# Editing a nanobody against a DUF4259 domain-containing protein

The target is a DUF4259 domain-containing protein from Actinomycetes: MSAWGTGPFENDDALDLVGEINDSQPDEIADLLTDILSLTDQEEEIDEVEGYEAFAACALLGVKLGRLEAEQPDVLDAVAKIPTEIVGALLPNARTMLTRILDDNSEFAELWIESGRLEKIRGEIGKIQRALR

The starting nanobody, numbered sequentially along its chain, is: QVQLVESGGGLVQAGGSLRLSCTASGRTSRFRTIAWFRQAPGKERDRVSAIARYVSATWYHDSVKGRFTISRDNAKNTVYLQMNSLKPEDTAVYYCAAFRTSSSSPDSSNVYWGQGTQVTVSS

All structures and binding effects here are inferred by computation, not observed in experiments.

## 1. What does isoleucine do at binder position 27?

With p.Arg27Ile in CDR1, the variant is far inferior to the starting design by the score. Arg27 forms salt bridges with the target's Glu44 and Glu50, hydrogen-bonds to the Glu45 backbone and rests against Leu39. Isoleucine has neither charge nor side-chain hydrogen-bond donors, which may explain why the variant cannot be placed reliably on the target. The starting design remains the incumbent.

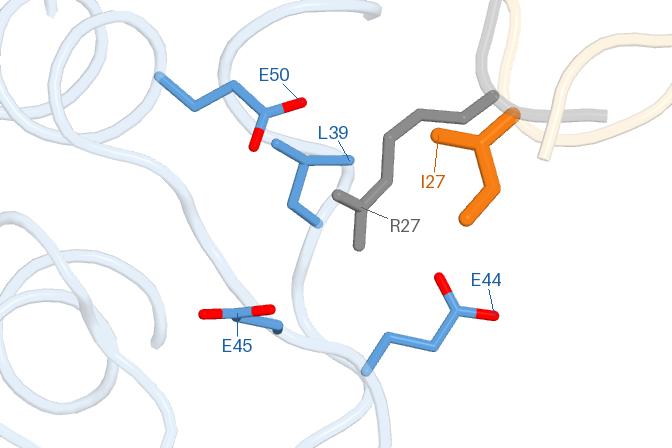
p.Arg27Ile, laid onto the earlier pose near target Leu39, Glu44, Glu45 and Glu50, with the old side chain gray, the new one orange and target residues blue. Dashes in these pictures mark polar contacts in a single prediction; only those that persist from model to model count as bonds in the text.

## 2. How does lysine compare with arginine at position 53?

The CDR2 edit p.Arg53Lys is superior by the score and gives a new incumbent. Both side chains form a salt bridge with the target's Asp35. Lysine's smaller charged tip may fit more comfortably, but the contacts themselves do not explain the gain.

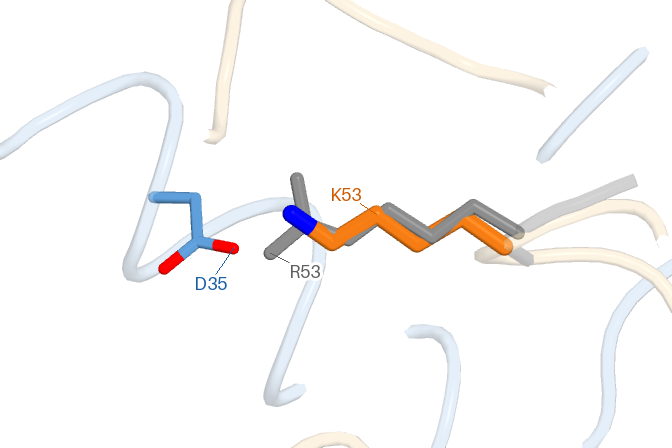
p.Arg53Lys beside target Asp35.

## 3. What comes of threonine at position 103?

By the score, p.Ser103Thr is about level with the incumbent, so serine stays. Neither version of this CDR3 residue makes lasting contact with the target, and threonine's extra methyl group appears to matter little.

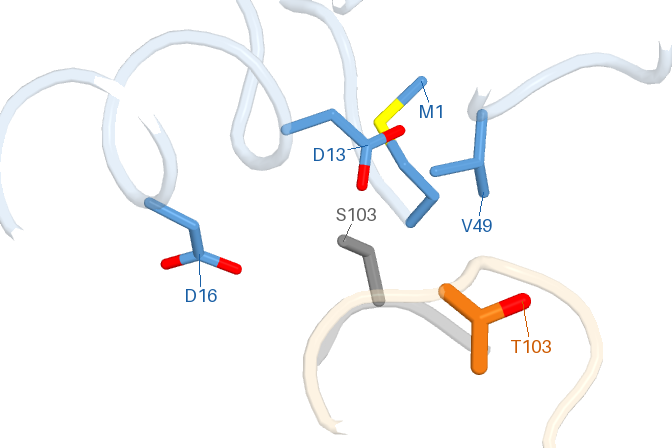
p.Ser103Thr with target Met1, Asp13, Asp16 and Val49.

## 4. How does asparagine fare at position 27?

The score rates p.Arg27Asn far inferior, and the edit is dropped. Asparagine hydrogen-bonds to the target's Glu44, but arginine's salt bridges and its contacts with Glu45 and Leu39 disappear. Binder Arg30 also trades its salt bridge with target Asp47 for a hydrogen bond to the Glu45 backbone. Polarity alone seems a poor substitute for a long, positive side chain.

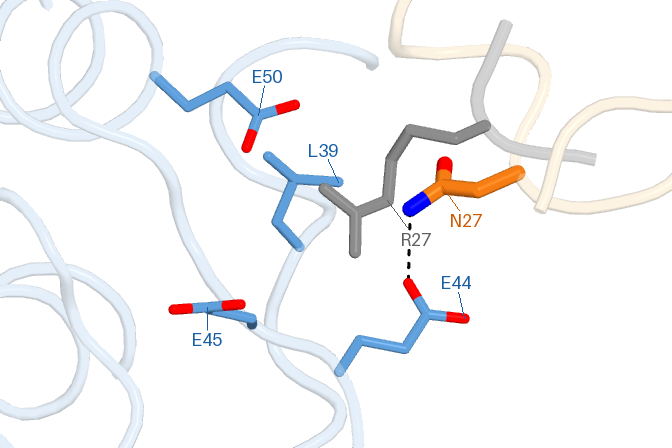
p.Arg27Asn with target Leu39, Glu44, Glu45 and Glu50.

## 5. What happens when position 56 takes an arginine?

The variant with p.Ser56Arg in CDR2 is superior by the score and becomes the incumbent. Serine offers a hydrogen bond to the target's Glu28. Arginine lies along Gln25 and Glu28 and forms salt bridges with Asp27 and Glu28. Its reach and charge probably suit the neighboring carboxylates on this helix better than a short hydroxyl side chain does.

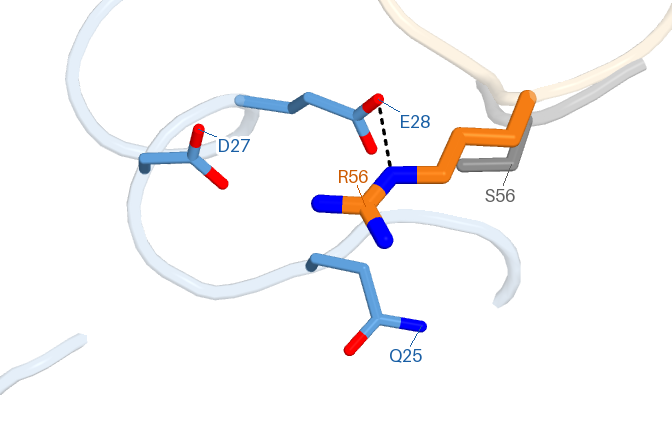
p.Ser56Arg with target Gln25, Asp27 and Glu28.

## 6. What is the effect of valine at position 27?

Against the incumbent, p.Arg27Val is far inferior by the score. Valine keeps none of arginine's contacts. Binder Arg30 picks up the target's Glu44 and Glu45 but releases Asp47, while in CDR2, Tyr54 and Val55 lose touch with target Ser24 and Asp23, respectively. Isoleucine, asparagine and valine are all shorter and uncharged, which suggests that this acidic site wants reach and positive charge. Arg27 stays.

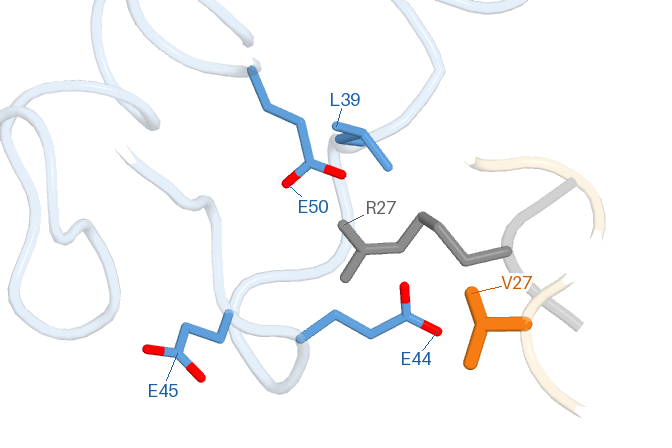
p.Arg27Val with target Leu39, Glu44, Glu45 and Glu50.

## 7. How do edits at positions 52, 102, 104 and 110 combine?

Together, p.Ala52Pro in CDR2 and p.Ser102Ala, p.Ser104Val and p.Asn110Tyr in CDR3 are superior by the score, and all are carried forward. Only Ala102 gains a steady contact, settling against the target's Glu20; the other edited positions have none before or after. Binder Arg32 now also leans on target Leu32 and Ile36, while Arg27 leaves Leu39.

Proline may stiffen CDR2, and the new nonpolar contacts may help seat the loops. Since the edits arrive together, none can be credited individually.

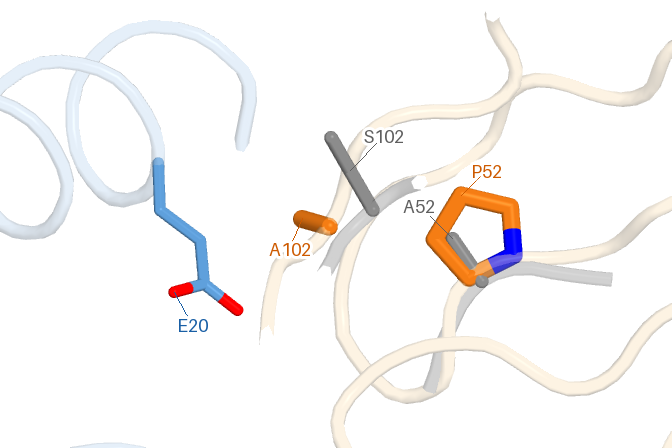
p.Ser102Ala and p.Ala52Pro with target Glu20.

## 8. What does alanine do at position 55?

The CDR2 edit p.Val55Ala leaves the design far inferior by the score and is discarded. Valine sits against the target's Asp23, whereas alanine only grazes Asp23, Ser24 and Glu28. Binder Ala102 also loses its contact with target Glu20. Valine's branched bulk probably fills space that alanine cannot, so shape seems to count even on an acidic surface.

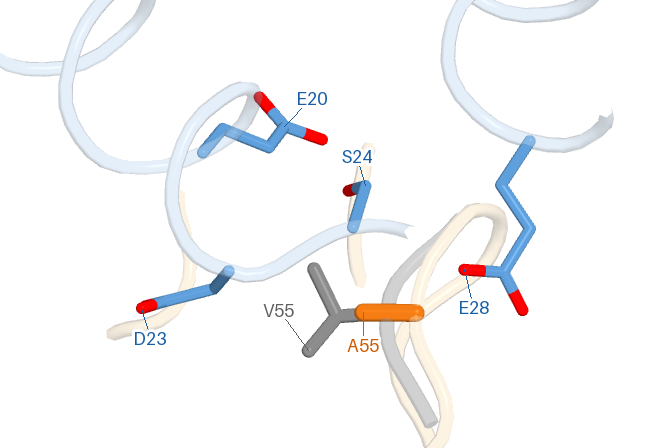
p.Val55Ala with target Glu20, Asp23, Ser24 and Glu28.

## 9. What follows from changing positions 30, 53, 56 and 102?

Combining p.Arg30Asn, p.Lys53His, p.Arg56Leu and p.Ala102His gives a variant that is far inferior by the score. Asn30 merely brushes the target's Glu50, where arginine bridged Asp47 and Glu50. His53 lets go of Asp35, and Leu56 touches Glu28 without arginine's salt bridges. His102 adds contact with target Asp16 alongside Glu20, but binder Arg27 loses its bridge to Glu44.

Histidine is mostly uncharged at neutral pH, so the set removes positive charge from both CDR1 and CDR2. That is the likely cost, though no single edit can be blamed. The incumbent stands.

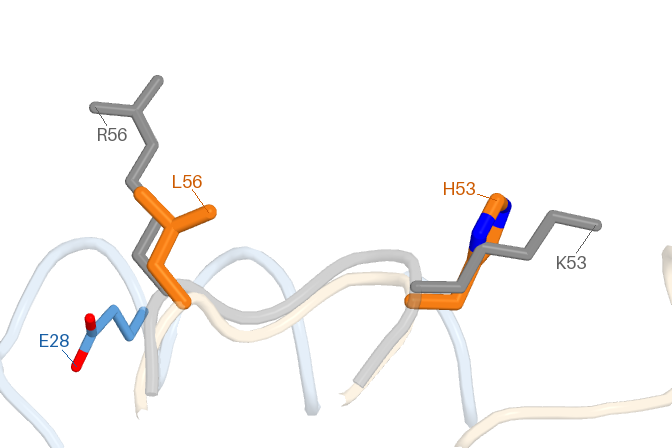
p.Arg56Leu and p.Lys53His near target Glu28, with the old binder laid onto the new pose.

## 10. What about changing positions 30, 32, 55 and 56?

By the score, the set of p.Arg30Asn, p.Arg32Leu, p.Val55Thr and p.Arg56Asn is far inferior, and none of it is kept. No dependable binding arrangement emerges, so the new contacts are unknown.

In the incumbent, Arg32 forms salt bridges with the target's Glu20 and Glu53 while lying against Leu32 and Ile36. Leucine could supply only the nonpolar part of that role. The asparagines remove further charge, and threonine puts a hydroxyl where valine meets target Asp23. Lost charge pairing is a plausible cause, but the effects cannot be separated.

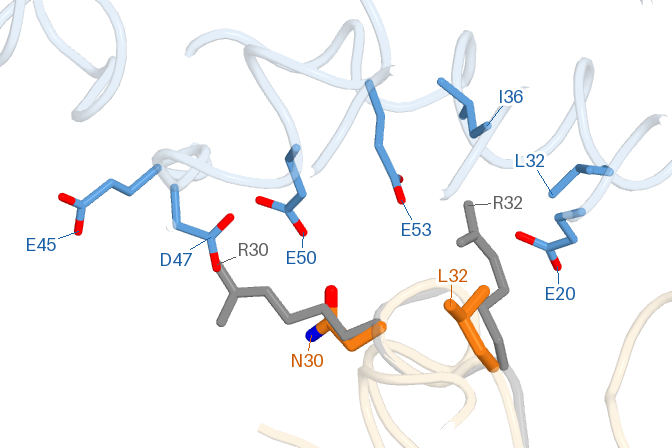
p.Arg32Leu and p.Arg30Asn, laid onto the earlier pose, with target Glu20, Leu32, Ile36, Asp47, Glu50 and Glu53.

## 11. How does proline fare at position 100?

The CDR3 edit p.Arg100Pro is far inferior by the score, so arginine remains. Arg100 forms a salt bridge with the target's Asp47 and rests on Val49; proline retains only the Val49 contact. Binder Ser29 and Tyr110 gain contacts with target Glu50 and Val49, respectively, while framework Arg72 loses its bridge to target Glu28. Nonpolar contact apparently cannot make up for the missing charge.

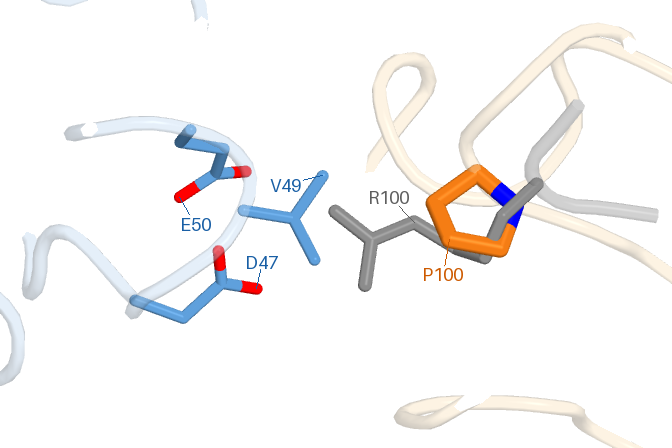
p.Arg100Pro with target Asp47, Val49 and Glu50.

## 12. What does lysine do at position 29?

With p.Ser29Lys in CDR1, the design is far inferior by the score, and the incumbent holds. Serine lightly touches the target's Asp35 and Leu39, while lysine only skims Ser38 and finds no acidic partner. Binder Arg27 loses its bridge to target Glu50, Arg32 leaves Ile36, and Tyr54 loses its backbone hydrogen bond to Ser24. The longer side chain may unsettle its neighbors: positive charge seems useful only where it can pair up.

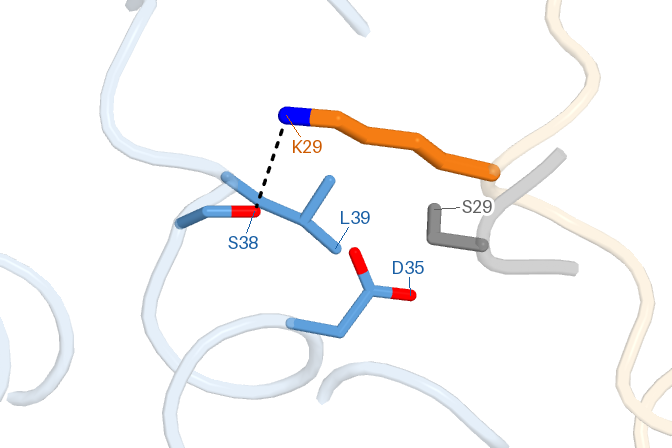
p.Ser29Lys with target Asp35, Ser38 and Leu39.

## 13. How does methionine compare at position 100?

The score finds p.Arg100Met far inferior, and it is set aside. Methionine is long and flexible like arginine, yet it holds neither Asp47 nor Val49 on the target. Binder Arg32 and Ala102 also lose their contacts with target Ile36 and Glu20, respectively. Length without charge appears insufficient.

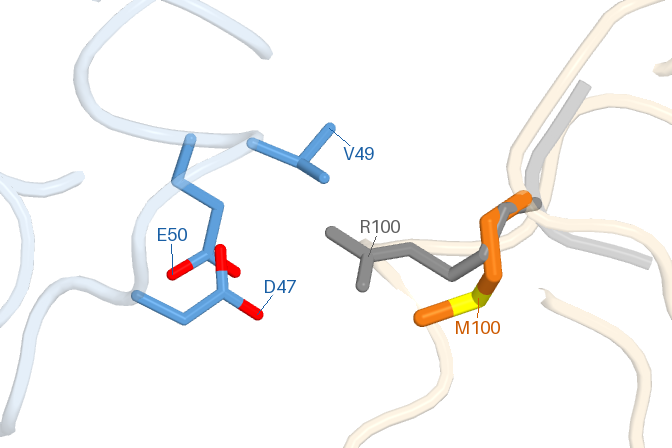
p.Arg100Met with target Asp47, Val49 and Glu50.

## 14. What comes of glycine at position 100?

The p.Arg100Gly variant is far inferior by the score and is not carried forward. With no side chain, glycine gives up the target's Asp47 and Val49, and the same neighboring contacts vanish as with methionine. Proline, methionine and glycine differ greatly in size and flexibility, so their shared loss of the Asp47 salt bridge is the simplest explanation.

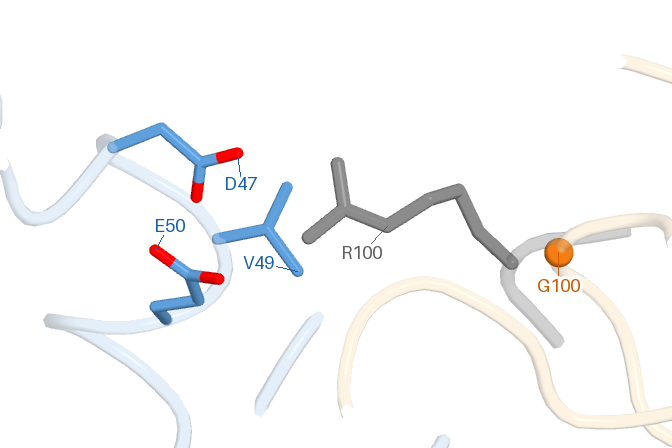
p.Arg100Gly with target Asp47, Val49 and Glu50.

## 15. What is the effect of leucine at position 30?

On its own, p.Arg30Leu in CDR1 is far inferior by the score, leaving the incumbent unchanged. Arginine forms salt bridges with the target's Asp47 and Glu50, which leucine only brushes. Binder Arg56 gains a backbone hydrogen bond to target Glu28, but Arg32, Tyr54 and Arg72 each lose contacts. This points to a need for charge at position 30, consistent with both combinations containing p.Arg30Asn.

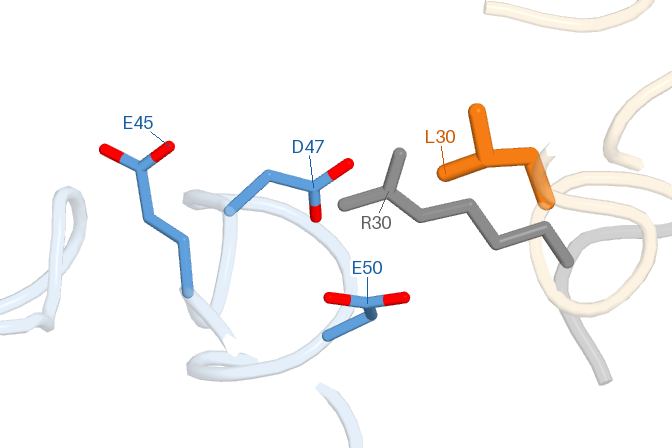
p.Arg30Leu with target Glu45, Asp47 and Glu50.

## The best design and what the target wants

The best design is variant 7, carrying p.Ala52Pro, p.Arg53Lys, p.Ser56Arg, p.Ser102Ala, p.Ser104Val and p.Asn110Tyr. It is far superior to the start by the score, and its interface is predicted with confidence.

Its sequence is: QVQLVESGGGLVQAGGSLRLSCTASGRTSRFRTIAWFRQAPGKERDRVSAIPKYVRATWYHDSVKGRFTISRDNAKNTVYLQMNSLKPEDTAVYYCAAFRTASVSPDSSYVYWGQGTQVTVSS

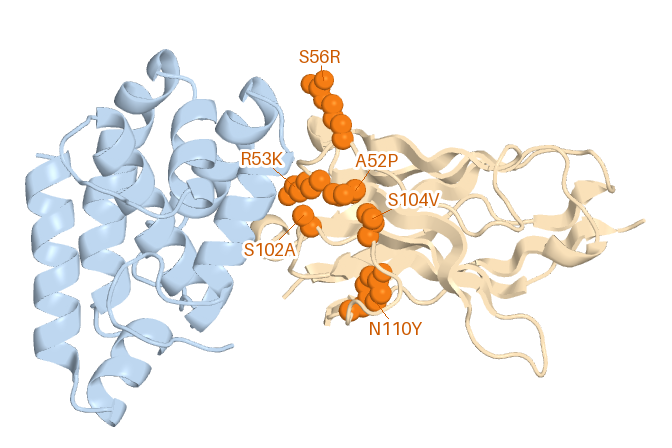
The final complex, with the target pale blue, the binder pale orange and side chains that differ from the start as orange spheres.

The predictions favor long, positive side chains aimed at specific target carboxylates. Binder Arg27 pairs with target Glu44 and Glu50, Arg30 with Asp47 and Glu50, and Arg100 with Asp47; every uncharged replacement tried at these positions is heavily disfavored. In CDR2, lysine is preferred to arginine at position 53, opposite target Asp35, and arginine to serine at position 56, opposite Asp27 and Glu28. Binder Arg32 bridges target Glu20 and Glu53, and Arg72 bridges Glu28, though neither is tested alone.

The modelled interface also relies on close fit. Binder Val55 supplies branched bulk against target Asp23, and Ala102 meets Glu20. Tyr54, never edited, lays its ring against target Asp31, Leu32 and Asp35 and hydrogen-bonds to Asp35 and Ser24.

The predictions argue against neutralizing the paired arginines, shrinking Val55, or replacing the small Ser29 with a lysine that has no acidic partner.